The binder covers a largely helical surface of the sulfurtransferase complex subunit TusB from Alkalimarinus, where exposed valines and aromatic rings lie among acidic side chains. It is an 82-residue minibinder that meets this surface mainly through its third and fourth helices. All structures and outcomes here are computed, and none is measured in an assay.

Target sequence: MTTLHILNRSPKQPQPASQCARFYSNNDSVLLIEDAVYYATSATYQRLLNPFQLRKNQPTPTVYALVEDLEARGLASLIHSDIKPISYDQFVDLTVTHDKTSSWY

Starting binder: RNFREQLRILLTIFRSVLKKLSKRSQKIFKSDLKSYEKLVEENEDEEVLEELLKKVMREMFSILPEFGGRRAPFEIIRMVFQ

Each variant is compared with the parent, the best design so far. Swaps are always in the binder, and the residues they contact belong to the target.

## Variant 1

Lys54Gln + Phe61Met + Phe74Tyr + Ile77Ser changes four packing residues. Lys54 touches Val92 and Val96; Phe61, Val92; Phe74, Ile6, Asn8, Ile33 and Ser103; and Ile77, Phe91, Thr95 and Thr101. The variant ranks far lower, with no reliable pose. Lost hydrophobic contact is a plausible cause, though no single swap can be blamed.

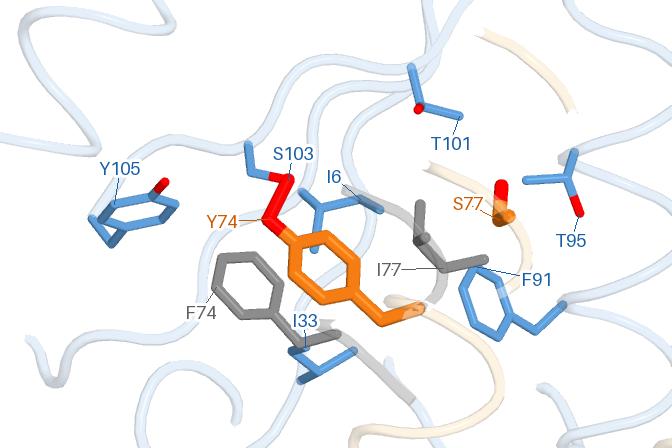
Phe74Tyr and Ile77Ser near Ile33, Phe91 and Thr95, with old side chains gray, new ones orange and target residues blue. Dashes in these pictures mark polar contacts in a single prediction; the text counts only contacts that most of the models share.

## Variant 2

In Phe3Leu + Lys54Leu + Arg58Lys + Phe81Tyr, Phe3 grazes Val96, Lys54 meets both valines, and Phe81 rests on Thr95 and Val96. Arg58 touches Val92, forms salt bridges with Asp89 and Asp93, and hydrogen-bonds to the Asp89 backbone. Predicted affinity decreases, and placement is uncertain. Lysine keeps the charge but may not reproduce arginine's network.

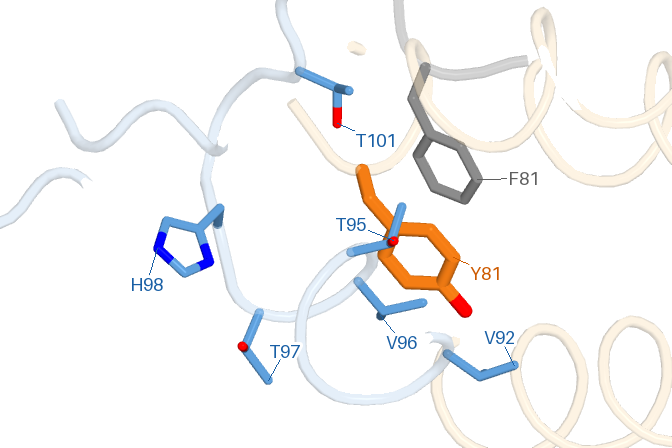
Phe81Tyr near Thr95 and Val96, overlaid on the parent's pose.

## Variant 3

Arg1Glu reverses the charge of a residue that hydrogen-bonds to the backbone of Val96, His98 and Asp99. It ranks lower and docks without confidence. A carboxylate cannot donate those bonds and may be repelled by Asp99.

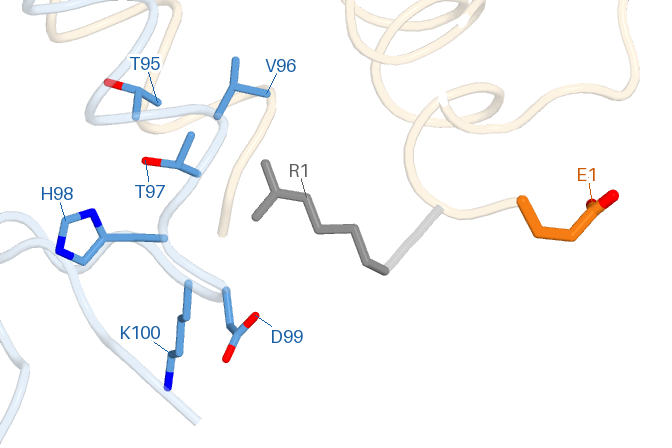
Arg1Glu near Val96, His98 and Asp99, overlaid on the parent's pose.

## Variant 4

Arg58Asn + Arg70Tyr replaces the partner of Asp89 and Asp93, along with a loop arginine that brushes Glu34, Asp69 and Tyr88. Predicted affinity decreases sharply. No dependable pose emerges, perhaps because two positive charges are withdrawn from an acidic surface.

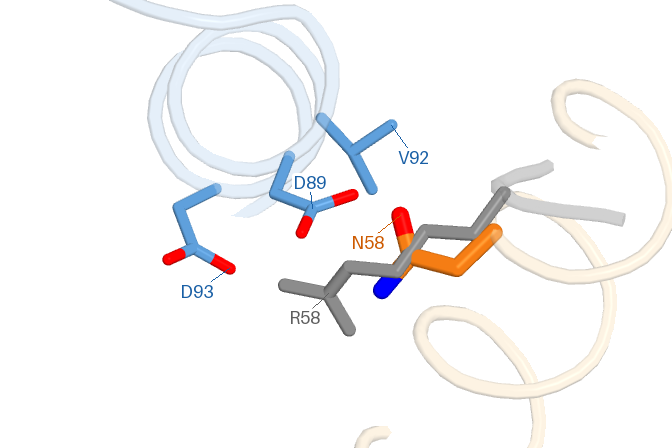
Arg58Asn beside Asp89, Val92 and Asp93.

## Variant 5

Gln82Ile alters the last residue, which only skims Thr101 and Ser103. The variant ranks lower and its position is unresolved. Such faint contacts do not explain the result.

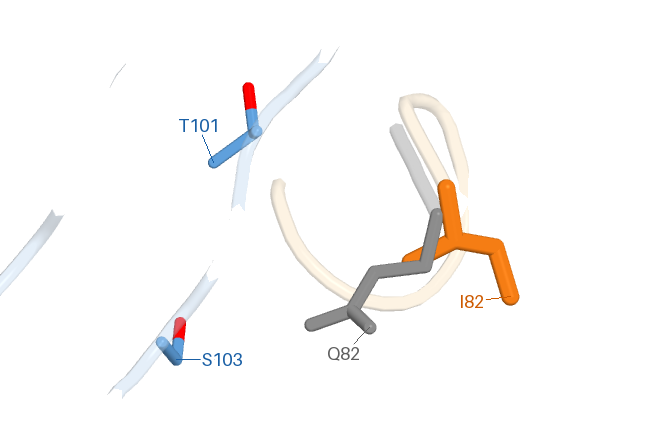
Gln82Ile beside Thr101 and Ser103.

## Variant 6

Phe61Thr + Ile77Val shrinks the side chains lying against Val92 and against Phe91, Thr95 and Thr101, respectively. Predicted affinity decreases. The pose is unreliable, and the shorter residues may leave gaps over this hydrophobic patch.

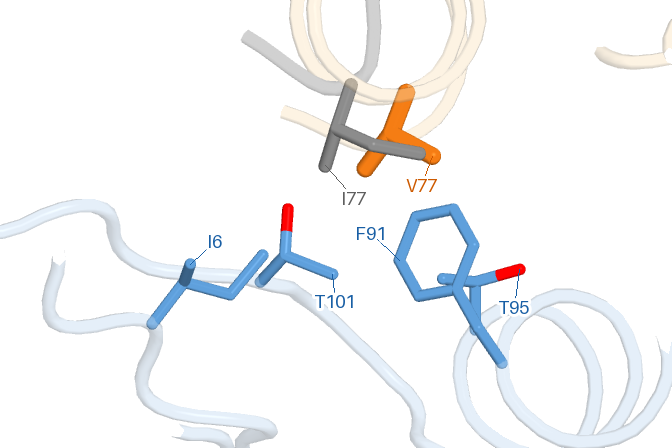
Ile77Val near Phe91, Thr95 and Thr101.

## Variant 7

Glu50Phe + Phe81His changes two neighbors of Val96, with Phe81 also covering Thr95. The pair ranks lower, without a convincing pose. Histidine's more polar ring may suit the valine poorly, but its effect is not isolated.

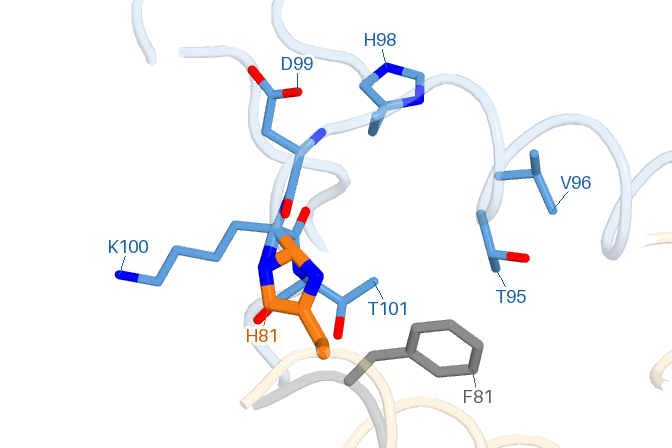
Phe81His near Thr95, Val96 and His98.

## Variant 8

Glu50Gly + Lys54Tyr + Arg70His + Phe74Trp alters two contacts with Val96, the lightly engaged loop arginine, and the ring beside Ile6 and Ile33. Predicted affinity decreases greatly, and docking is ambiguous. Glycine could weaken the third helix, while the larger rings could crowd the interface.

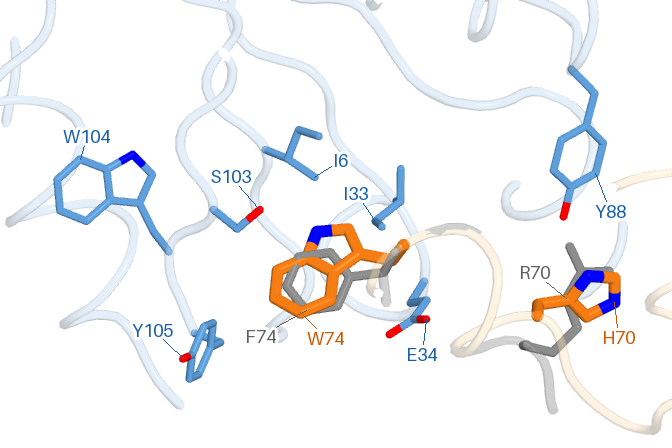
Phe74Trp and Arg70His near Ile33, Glu34 and Tyr88, overlaid on the parent's pose.

## Variant 9

Arg1Phe + Phe3Leu + Lys54Leu + Phe61Leu replaces the N-terminal hydrogen-bond donor, a faint Val96 contact and two residues touching Val92. This variant ranks much lower, with no trustworthy placement. All four new residues are hydrophobic, suggesting that nonpolar character alone is not enough.

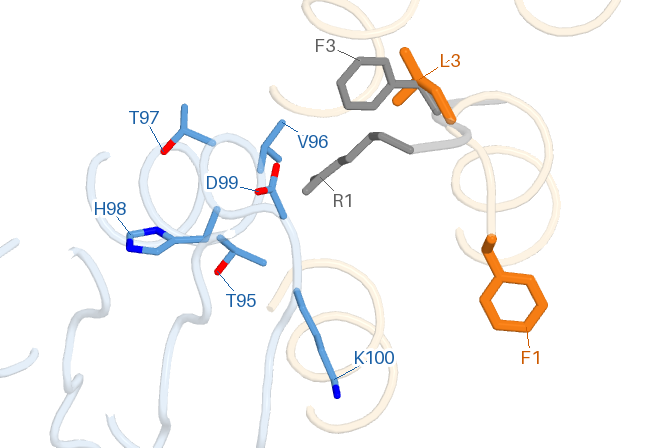
Arg1Phe and Phe3Leu near Val96 and Asp99, overlaid on the parent's pose.

## Variant 10

Phe61Gln, on its own, puts an amide where a ring leans on Val92. The decrease in predicted affinity is large. The binder has no well-defined pose, probably because a flexible polar chain cannot cover the valine as phenylalanine does.

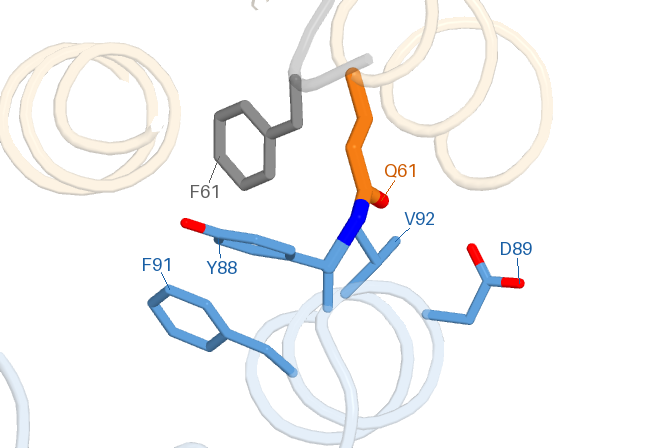
Phe61Gln near Tyr88, Phe91 and Val92.

## Variant 11

Leu10Ala + Glu50Lys combines a first-helix position that has no persistent target contact with one touching Val96. The variant ranks far higher and becomes the parent.

Lys50 still meets Val96, and Ala10 stays off the target. Phe3 now settles on Val96, Phe61 on Tyr88 and Arg58 against Asp89. Leu53 loses its packing with Val96, Lys54 its contact with Val92, and Arg58 its backbone hydrogen bond. The charge reversal may suit the acidic target, although Lys50 makes no salt bridge and Ala10 could act by adjusting the fold.

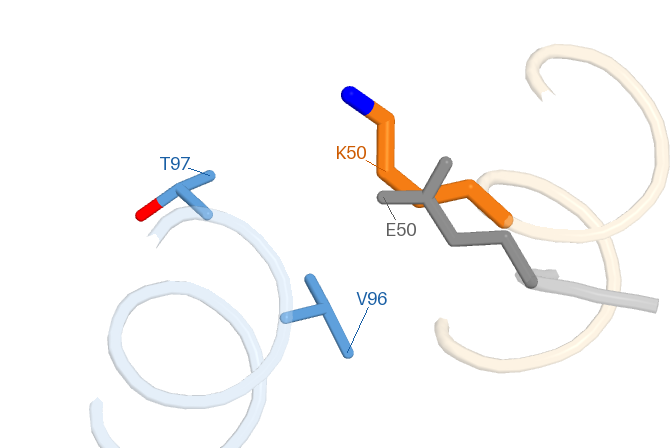
Glu50Lys beside Val96 and Thr97.

## Variant 12

Arg78Gln changes a fourth-helix residue that hydrogen-bonds to Tyr105 in the starting design but has no lasting contact in the parent. Predicted affinity increases, and the swap is kept. Gln78 makes no regular contact either, so the interface offers no explanation.

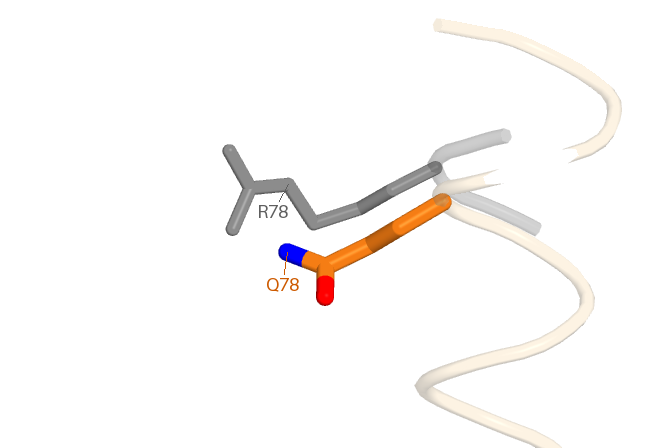
Arg78Gln, with no target residue close enough to draw.

## Variant 13

In Arg1Ser + Glu59Ser + Leu64Val + Phe74Leu, Arg1 currently bonds to the backbone of Thr95 and His98, and Phe74 touches Ile33, Tyr88 and Phe91. Glu59 and Leu64 do not engage the target. The combination ranks higher, and all four swaps carry forward.

Ser1 lets go of the target, Leu74 retains only Tyr88, and Lys54 loses a contact with Asp93. These losses do not explain the gain, which cannot be assigned to one swap, but Arg1's bonds and the ring at 74 appear dispensable here.

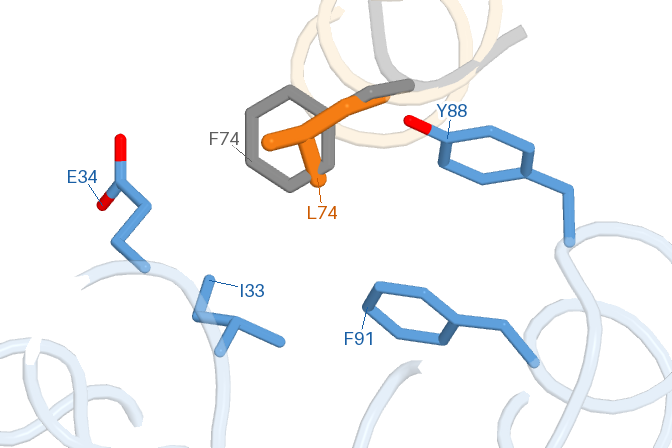
Phe74Leu near Ile33, Tyr88 and Phe91.

## Variant 14

Val17Ser + Phe81Gln changes a first-helix residue without steady target contact and the ring spanning Val92, Thr95 and Val96. Predicted affinity decreases steeply.

The binder shifts. Gln81 hydrogen-bonds to the backbone of Thr95, His98 and Thr101 and touches Lys100, while Ser17 remains unengaged. Leu53, Lys54 and Arg58 gain contacts, but Phe3 and Lys50 leave Val96 and Met57 leaves Val92. The new bonds may be poor compensation for the lost ring.

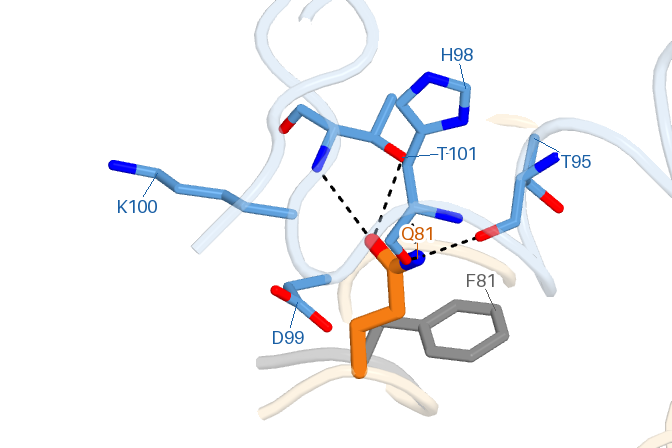
Phe81Gln near Thr95, His98 and Thr101, with the parent overlaid on the variant's pose.

## Variant 15

Met57Ala + Phe61Met + Arg71Gly + Gln78Tyr involves Met57 on Val92, Phe61 on Tyr88 and Val92, Arg71's salt bridges with Glu34 and Asp69, and Gln78's glancing contact with Ile33. It ranks far lower and cannot be placed confidently. Hydrophobic cover and charge pairing are probably weakened together.

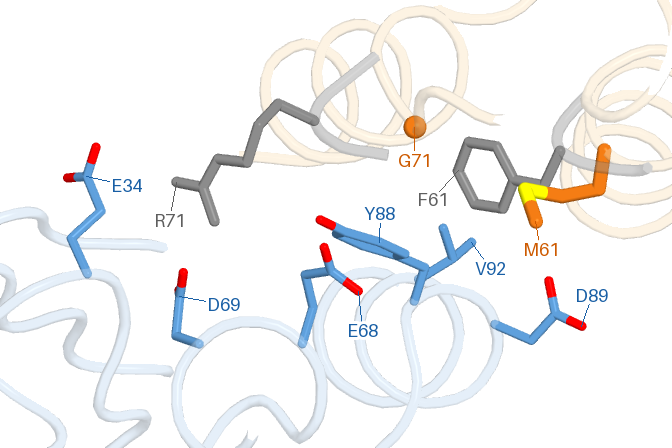
Phe61Met and Arg71Gly near Glu34, Asp69, Tyr88 and Val92, overlaid on the parent's pose.

## Variant 16

Leu53Ile + Arg71Leu alters a marginal Val96 contact and the partner of Glu34 and Asp69. A large decrease in predicted affinity follows.

Ile53 remains marginal, while Leu71 holds no contact. Neighboring Arg70 also loses its salt bridge and packing with Glu68 and its backbone hydrogen bond to Tyr88. Arg71 is the likelier cause, since it may steady this whole end of the interface.

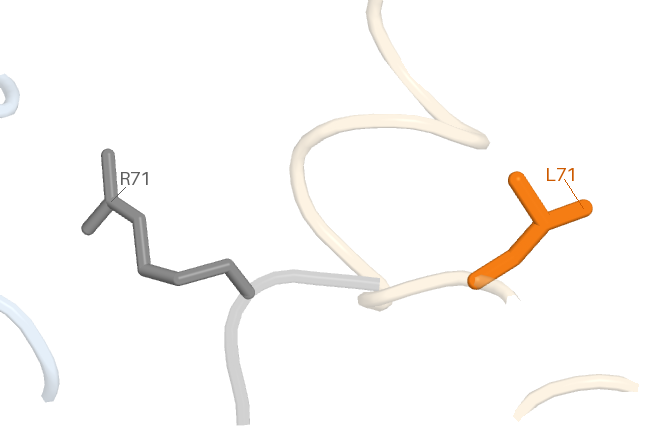
Arg71Leu, with the parent overlaid on the variant's pose and no target residue close enough to draw.

## Variant 17

Phe81Gln now replaces the ring over Val92, Thr95 and Val96 while Val17 stays in place. The variant ranks far lower.

The pose shifts as in variant 14, with the same Gln81 hydrogen bonds and the same losses at both valines. This swap is therefore sufficient for the drop, suggesting that hydrophobic cover here outweighs added polar bonds.

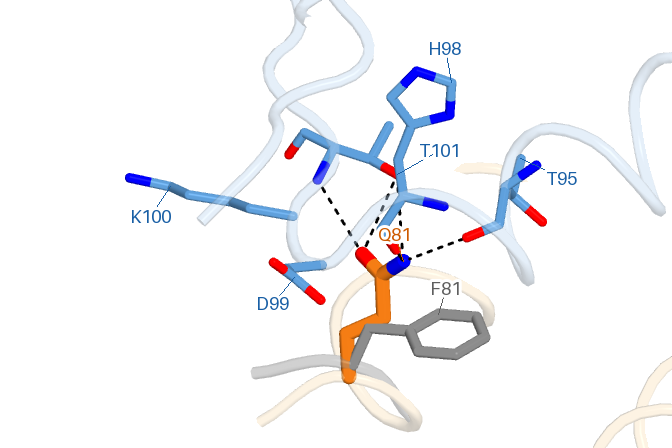
Phe81Gln near Thr95, Lys100 and Thr101, with the parent overlaid on the variant's pose.

## Variant 18

Lys50Ala + Met57Phe + Arg70Val + Ile77Val changes Lys50 on Val96, Met57 on Val92, and Ile77 on Phe91 and Val92. Arg70 pairs with Glu68 and Glu71 and makes a backbone hydrogen bond to Tyr88. Predicted affinity decreases markedly, leaving no credible pose. Valine cannot form Arg70's salt bridges, though the other swaps may share responsibility.

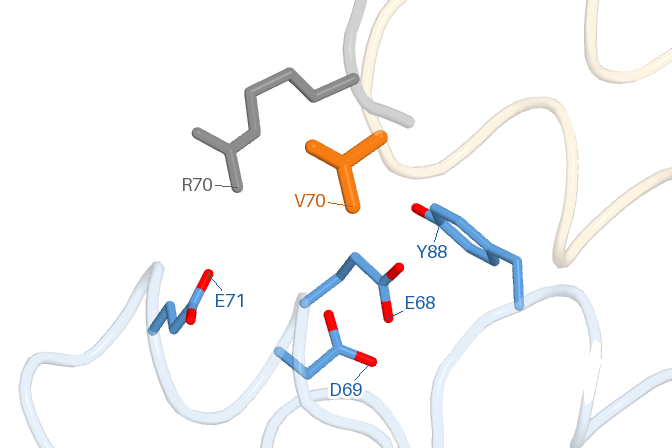
Arg70Val near Glu68, Glu71 and Tyr88.

## Variant 19

Leu39Glu adds a charge to the second helix, at a position without sustained target contact. The rank is essentially unchanged, and the parent stays. Glu39 also sits off the interface, which probably explains the tolerance.

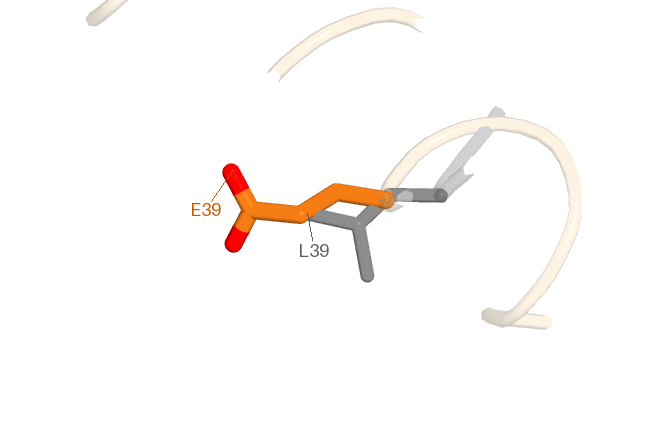
Leu39Glu, with no target residue close enough to draw.

## What the predictions favor

The best design is variant 13, carrying Arg1Ser + Leu10Ala + Glu50Lys + Glu59Ser + Leu64Val + Phe74Leu + Arg78Gln. It ranks far higher than the start and has a confidently predicted interface.

Final binder: SNFREQLRIALTIFRSVLKKLSKRSQKIFKSDLKSYEKLVEENEDEEVLKELLKKVMRSMFSIVPEFGGRRAPLEIIQMVFQ

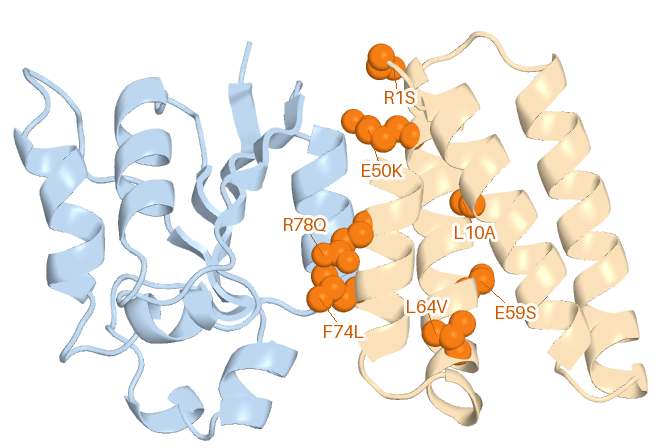
The final complex, with the target pale blue, the binder pale orange and side chains that differ from the start as orange spheres.

The predictions favor hydrophobic cover over the target's Tyr88, Phe91, Val92, Thr95 and Val96. The binder's Phe61 and Phe81 have the clearest support, since glutamine at either position alone sharply decreases predicted affinity. Binder residues Met57 and Ile77 fill in over Val92, Pro73 and Leu74 meet Tyr88, and Phe3, Lys50 and Lys54 surround Val96.

Around that patch, the predictions favor long, positive side chains. Binder Arg58 pairs with target Asp89, Arg70 with Glu68 and Glu71, and Arg71 with Glu34 and Asp69, although these arginines are only ever swapped alongside other residues. The changes to avoid are polar replacements for the two central rings, removal of these arginines, and an acid at binder position 1, even where a swap offers more hydrogen bonds.